Shaping a nanobody against ribosomal protein bS20

The target was small ribosomal subunit protein bS20 from a Planctomycetota bacterium: MANSLQAKKRIRQNEKSRLRNKGAKSEIKTLTKKFHSMVESQDKAGAESAFQELSSCLDKAAKNNLYHRNNIARQKSTIAGLLAGLNG

The starting binder was a nanobody of 122 residues: QVQLQESGGGLVQAGGSLRLSCAASGNISSIKSMGWYRQAPGKERELVAGIFSHGITSYADSVKGRFTISRDNAKNTVYLQMNSLKPEDTAVYYCAVADDLLLYFPDYVDYWGQGTQVTVSS

The site was mostly helical. The target's Lys25, Lys29, Lys33 and Arg74 offered positive charge, while Ile28, Thr32, His36, Tyr67, Thr78 and Leu82 offered surfaces to lean against. The nanobody met them chiefly through its third binding loop, CDR3, with help from CDR2 and the framework. Residues are numbered sequentially along each chain, not by an antibody scheme. All structures were models, and their effects on binding were computed, never measured. Each mutant was made from the best design so far and compared with it.

The first mutant carried Tyr59→Phe in CDR2, and computed binding stayed about level. Both rings only grazed the target's Arg74, which suggests that the hydroxyl had little to do. Tyrosine stayed.

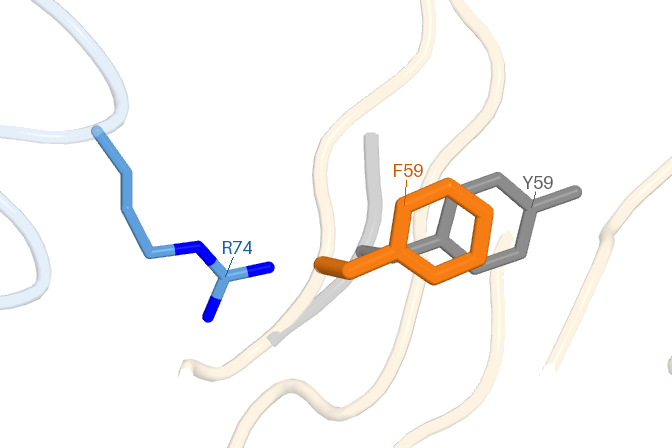
Tyr59→Phe is shown beside the target's Arg74, with the old side chain gray, the new one orange and target residues blue. Throughout, dashed lines are the polar contacts of just the one model drawn; only those that persist from model to model count as bonds in the text.

Leu101→Tyr with Leu102→Ala, both in CDR3, was predicted to impair binding. Leu101 had rested against the target's Thr32, His36 and Leu82, and Leu102 against Lys29 and Thr32. The mutant could not be placed reliably, so it offered no new contacts to interpret, and both leucines remained.

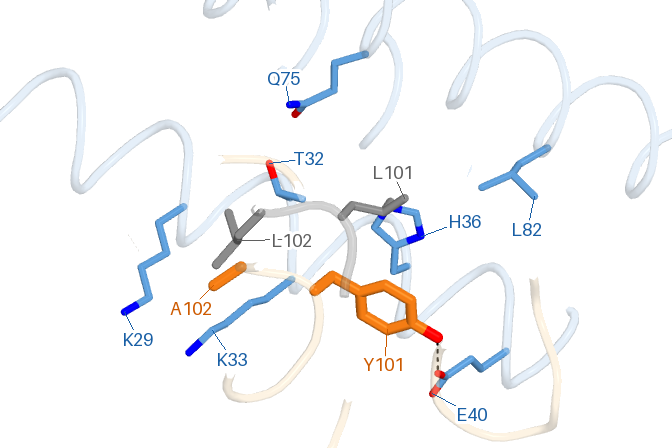
Leu101→Tyr and Leu102→Ala are shown with target residues including Lys29, Thr32, His36 and Leu82.

Ser58→Tyr in CDR2 and Tyr108→Gln in CDR3 left computed binding essentially unchanged. The new tyrosine kept serine's hydrogen bond to the target's Arg74 and lay against it, but framework Leu47 lost that arginine. Glutamine gave up the ring's packing against the target's Lys25 and Lys29, while hydrogen-bonding to Tyr67 and the Lys25 backbone. Gains and losses may have cancelled, and neither substitution was kept.

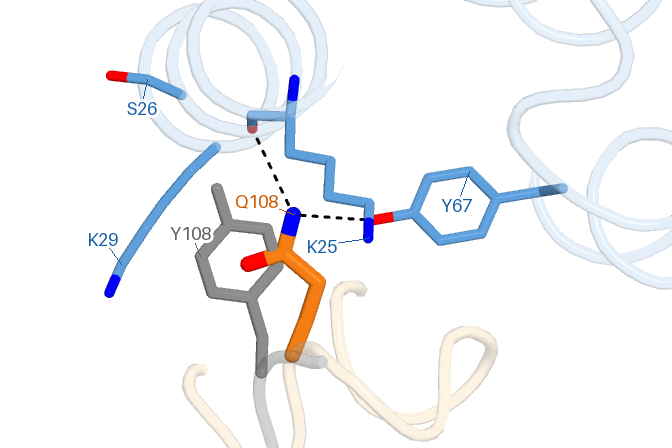
Tyr108→Gln is shown with the target's Lys25, Ser26, Lys29 and Tyr67.

With Ser58→Asp in CDR2 and Asp107→Glu in CDR3, computed binding went up. Aspartate turned a hydrogen bond with the target's Arg74 into a salt bridge. Glutamate, one carbon longer than its predecessor, kept the salt bridge to the target's Lys25 and added a hydrogen bond to Tyr67. Both acids plausibly suited this basic surface, though the credit could not be divided. This became the best design so far.

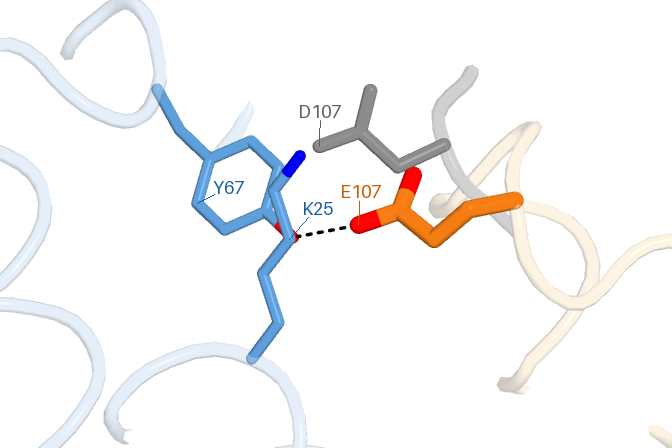
Asp107→Glu is shown with the target's Lys25 and Tyr67.

Glu107→Asp together with Tyr108→Asp made little difference to predicted binding. The shorter acid at 107 still paired with the target's Lys25 but lost the hydrogen bond to Tyr67, and Asp108 retained only the contact with Lys29. Extra negative charge near the lysines may have offset these losses. Glu107 and Tyr108 stayed.

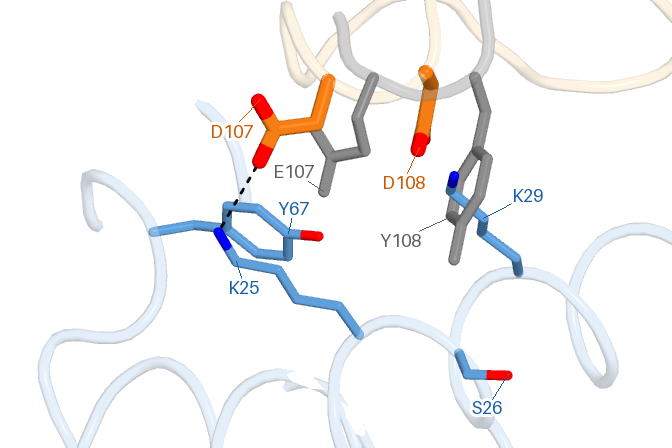
Glu107→Asp and Tyr108→Asp are shown with the target's Lys25, Ser26, Lys29 and Tyr67.

Leu101→Ile, on its own, sent computed binding down. In the best design so far, leucine reached the target's Thr32, Phe35, Thr78, Ile79 and Leu82, whereas isoleucine reached only Thr32 and Ile79. The two are equally large and similarly hydrophobic, so shape was the likely cause: isoleucine branches closer to the backbone. Leucine was retained.

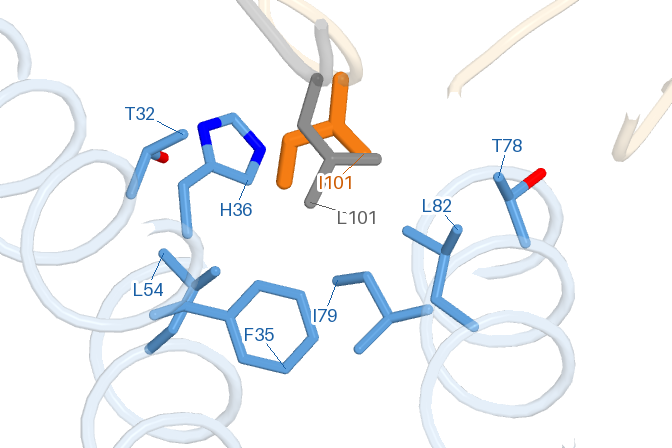
Leu101→Ile is shown among target residues including Thr32, Phe35, Thr78, Ile79 and Leu82.

After Phe105→Met in CDR3, computed binding held steady. The ring had sat against the target's Ile28, Leu58, Tyr67 and Gln75. Methionine kept Ile28 and Tyr67 and added Lys25, so a flexible hydrophobic chain could apparently stand in for the ring. With nothing gained, phenylalanine stayed.

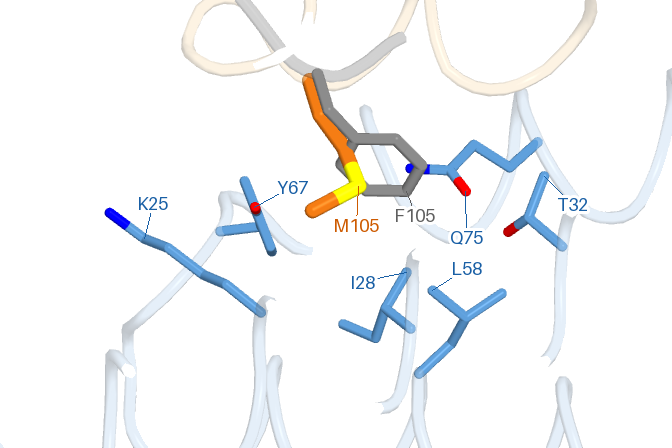
Phe105→Met is shown with target residues including Lys25, Ile28, Leu58 and Tyr67.

Asp100→Glu and Phe105→Pro, both in CDR3, were predicted to impair binding severely. Glutamate lost aspartate's hydrogen bond to the target's His36 and lay against Lys33 instead. Of the ring's partners, proline kept only Tyr67. Proline is short and constrains the backbone, so it may have both vacated the patch and distorted the loop, but its effect was not isolated. Both were discarded.

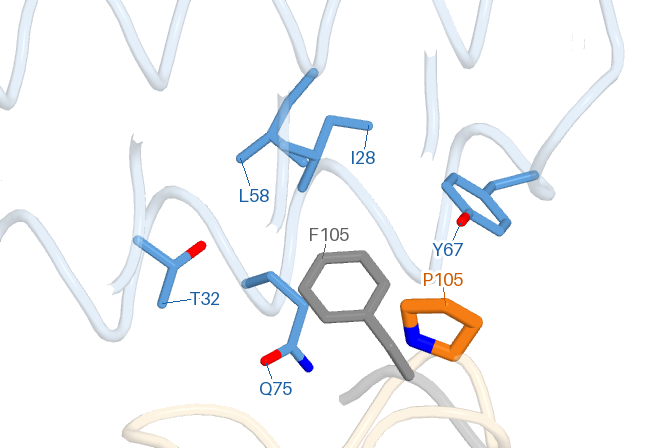
Phe105→Pro is shown with target residues including Ile28, Leu58, Tyr67 and Gln75.

For Leu102→Lys with Tyr104→Lys in CDR3, computed binding fell sharply. Leucine had touched the target's Lys29, Thr32 and Lys33, and tyrosine had covered Arg74, Gln75 and Thr78, hydrogen-bonding to the last. No dependable arrangement emerged for the mutant. Repulsion between the new lysines and those basic residues is a reasonable guess, and the pair was dropped.

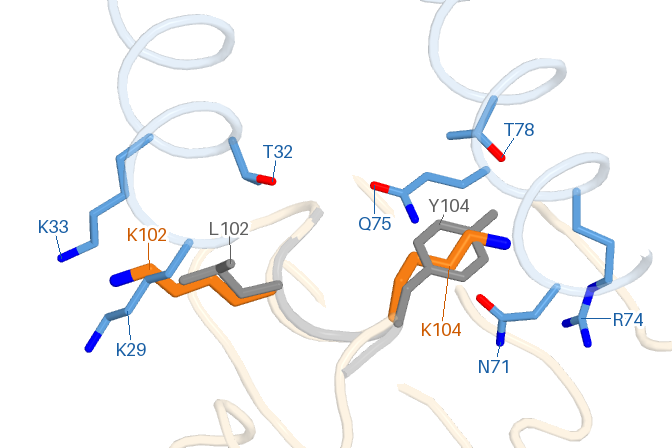
Leu102→Lys and Tyr104→Lys are laid onto the earlier design's pose, near the target's Lys29, Lys33, Arg74 and Thr78.

Tyr108→Trp had no appreciable effect on computed binding. The larger ring lay against the target's Lys25 and Lys29 as tyrosine had, but without the hydrogen bond to the Lys25 backbone. That bond seemed dispensable, and tryptophan was not adopted.

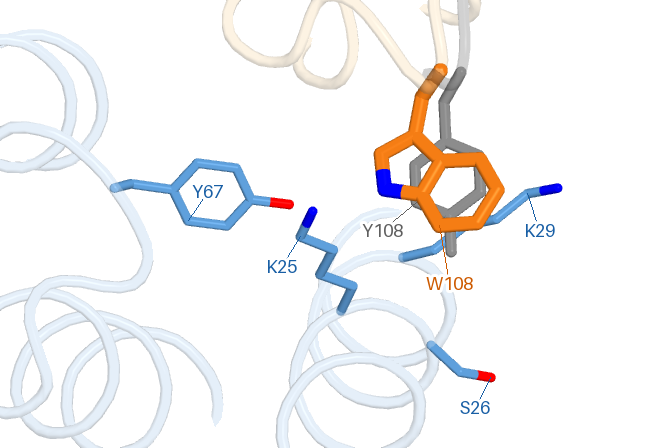
Tyr108→Trp is shown with the target's Lys25, Ser26, Lys29 and Tyr67.

Lys32→Arg in CDR1, combined with Tyr108→Leu, lowered computed binding. Where lysine had only brushed the target's His36, arginine hydrogen-bonded to it and formed a salt bridge with Glu40. Leucine kept the target's Lys29 but lost Lys25. Aspartate at 108 had done the same in a mutant that held level, so the contacts did not fully explain the decline. Neither substitution went forward.

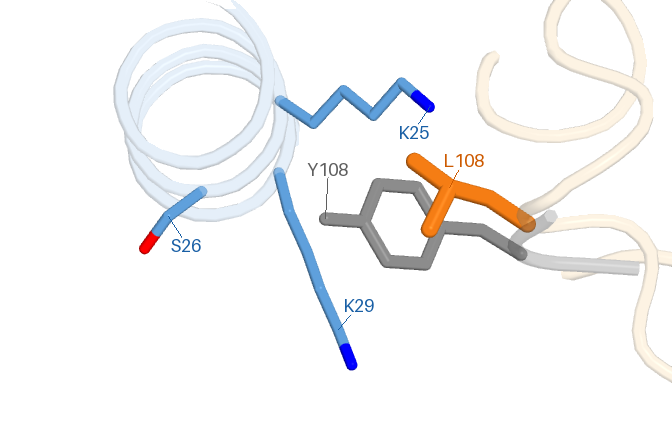
Tyr108→Leu is shown with the target's Lys25, Ser26 and Lys29.

Tyr59→Ser with Leu101→Asp was predicted to impair binding. Position 59 kept its hydrogen bond to the target's Arg74, which used the binder's backbone. Aspartate left leucine's largely nonpolar patch around the target's Phe35, Ile79 and Leu82, and hydrogen-bonded to His36 and, through its backbone, Gln75. Those bonds probably could not replace the lost packing, and the mutant was set aside.

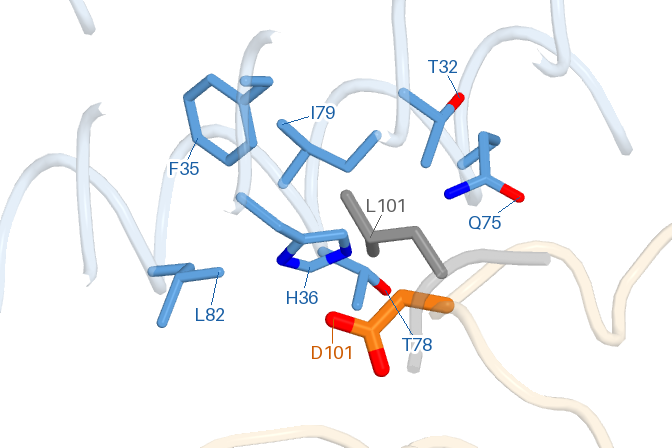
Leu101→Asp is shown with target residues including Phe35, His36, Gln75, Ile79 and Leu82.

Lys32→Ile in CDR1 and His54→Arg in CDR2 raised computed binding. Isoleucine settled against the target's His36, which lysine had scarcely reached. Histidine had only skimmed the target's Val39 and Leu82, while the longer arginine lay along Leu82 and hydrogen-bonded to Gln42. Either closer fit could have helped, and both were carried into the new best design so far.

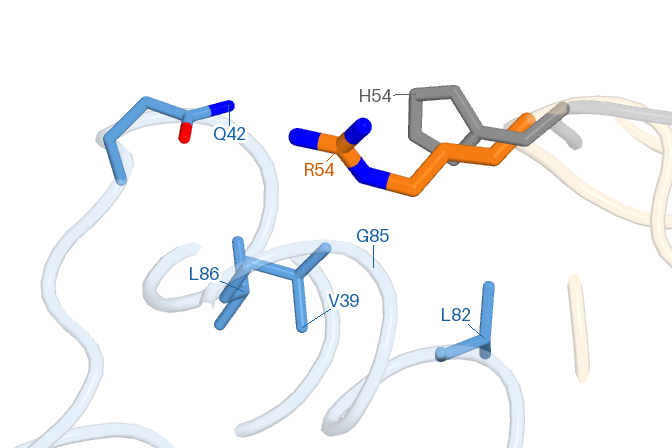
His54→Arg is shown with target residues including Val39, Gln42 and Leu82.

Computed binding dropped steeply with Ile56→Arg in CDR2 and Leu101→Ala. Isoleucine had covered the target's Gly81 and Leu82, next to leucine's patch at Phe35, Thr78, Ile79 and Leu82. The mutant's placement was too uncertain to read, but removing two neighboring hydrophobic contacts is a plausible explanation. Both original residues stayed.

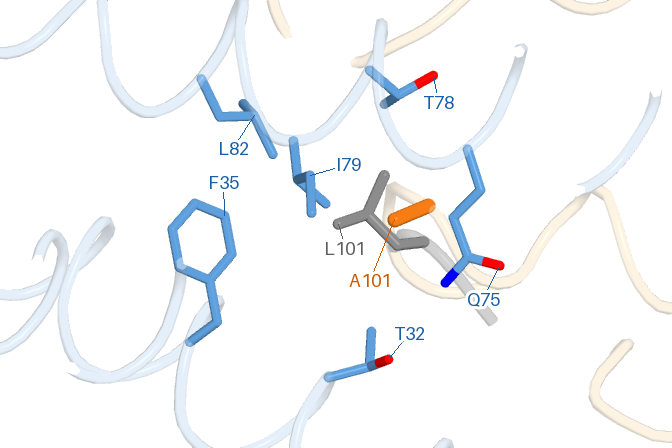
Leu101→Ala is shown with target residues including Phe35, Thr78, Ile79 and Leu82.

Asp100→Glu paired with Tyr108→Leu took computed binding down. Glutamate again lost the hydrogen bond to the target's His36, this time touching Phe35. Leucine touched the target's Lys25 and Ile28 but lost Lys29 and the hydrogen bond to the Lys25 backbone. Each substitution had now appeared in two unfavorable pairs, never alone, and neither was kept.

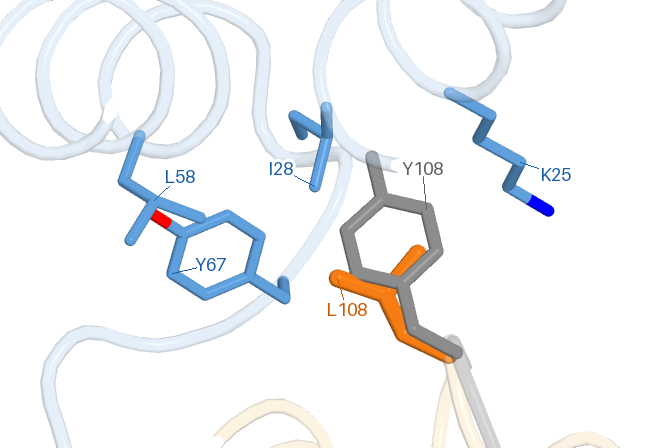
Tyr108→Leu is shown with the old binder laid onto the new pose, near the target's Lys25, Ile28, Leu58 and Tyr67.

The single substitution Leu102→Tyr was predicted to impair binding greatly. Tyrosine kept the target's Lys29 and Thr32 and even hydrogen-bonded to the Lys29 backbone, but it lost Lys33, and the binder's Tyr108 stopped packing against Lys25. The ring may have been too bulky, although these modest changes hardly accounted for so large a fall. Leucine remained.

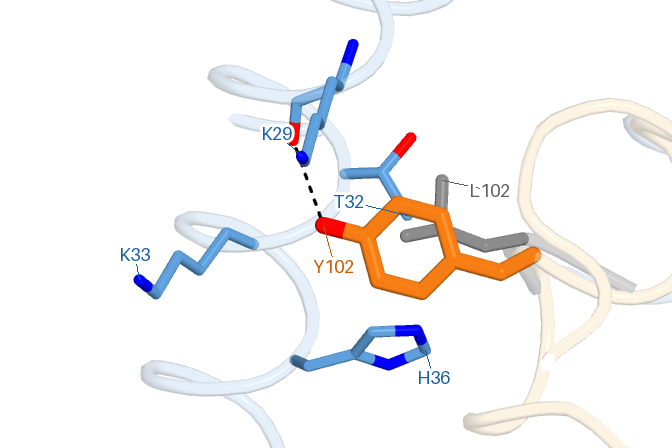
Leu102→Tyr is shown with the target's Lys29, Thr32, Lys33 and His36.

Ser53→Ala in CDR2 with Glu107→Arg brought a large fall in computed binding. Serine had made only glancing contact near the target's His36, whereas glutamate had held Lys25 and Tyr67. The model gave no trustworthy position for this mutant. A positive charge facing Lys25 was the likelier culprit, and both substitutions were dropped.

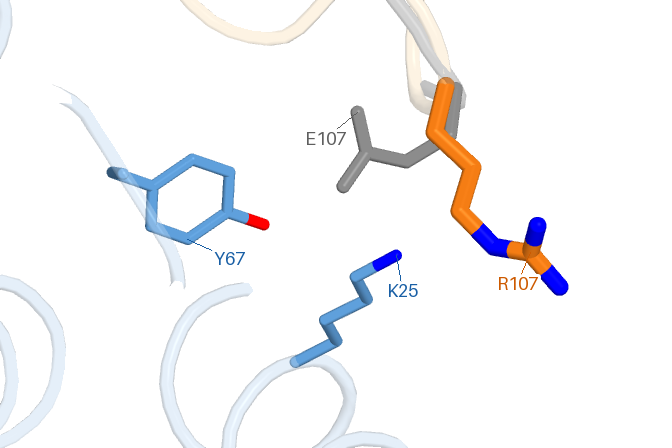
Glu107→Arg is laid onto the earlier design's pose, beside the target's Lys25 and Tyr67.

Asp100→Asn alone was predicted to improve binding. The neutral amide gave up the hydrogen bond to the target's His36 and merely brushed Lys29. However, the binder's Ser53 now hydrogen-bonded to His36, and Leu101 traded the target's Thr78 and Ile79 for Thr32 and His36. The benefit thus seemed indirect, perhaps from letting the loops settle differently. This became the best design so far.

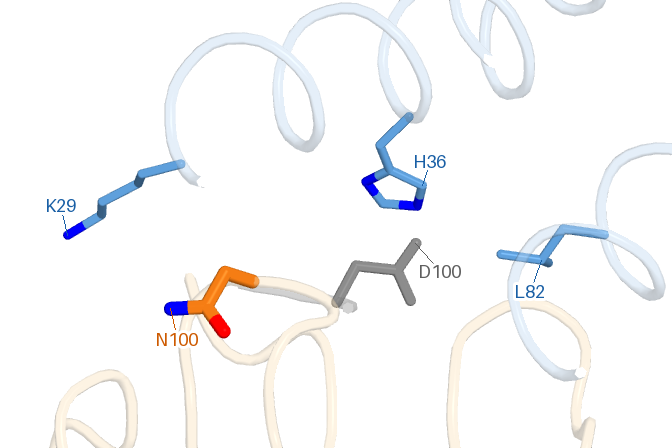
Asp100→Asn is shown with the target's Lys29, His36 and Leu82.

With Leu101→Val and Leu103→Lys in CDR3, computed binding went down a long way. Valine retained the target's Leu82 and a backbone hydrogen bond to Gln75, but lost Thr32, Phe35 and His36. Lysine, replacing a leucine that hardly met the target, hydrogen-bonded to Gln75 and Thr78, and new salt bridges appeared elsewhere. These polar gains apparently could not make up for the lost packing, and the mutant was discarded.

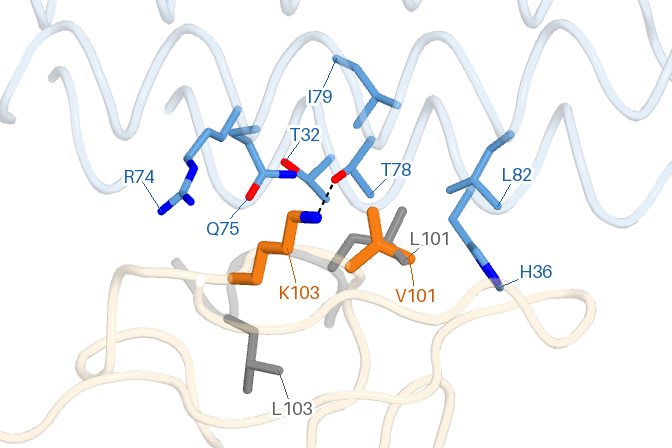
Leu101→Val and Leu103→Lys are shown with target residues including Thr32, His36, Gln75, Thr78 and Leu82.

The best design overall carried Lys32→Ile, His54→Arg, Ser58→Asp, Asp100→Asn and Asp107→Glu. Its predicted binding was far better than at the start, and its interface was modelled with confidence: QVQLQESGGGLVQAGGSLRLSCAASGNISSIISMGWYRQAPGKERELVAGIFSRGITDYADSVKGRFTISRDNAKNTVYLQMNSLKPEDTAVYYCAVADNLLLYFPEYVDYWGQGTQVTVSS

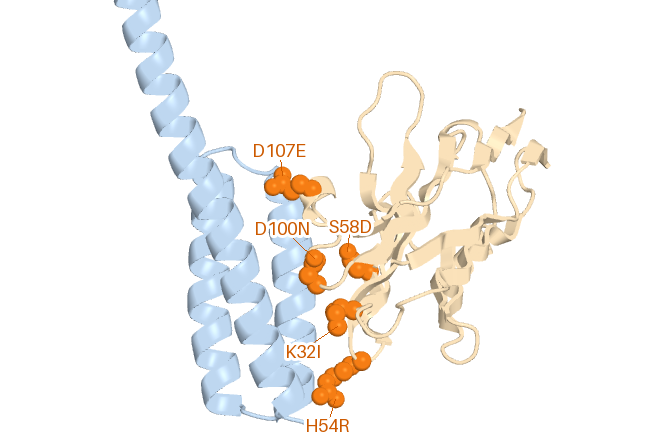
The final complex is shown with the target pale blue, the binder pale orange and the side chains that differ from the start as orange spheres.

The predictions favored a hydrophobic center flanked by acids. At the center, the binder needed leucine at 101, against the target's Thr32, Phe35, His36 and Leu82, and leucine at 102, against Ile28, Thr32 and Gln75. Tyr104 covered the target's Arg74, Gln75 and Thr78, while 105 accepted phenylalanine or methionine near Tyr67. On the flanks, the binder's Asp58 paired with Arg74, and an acid at 107 with Lys25. The binder's Ile32 and Ser53 met His36, Arg54 and Ile56 covered Leu82, and neutral asparagine was preferred to aspartate at 100. Positions 59 and 108 were more forgiving.

The predictions argued against changing the shape of Leu101 or putting tyrosine at 102. With less certainty, since these came in pairs, they also disfavored proline at 105, glutamate at 100, leucine at 108, arginine at 56, positive charges facing the target's lysines and Arg74, and giving up central packing for extra polar bonds.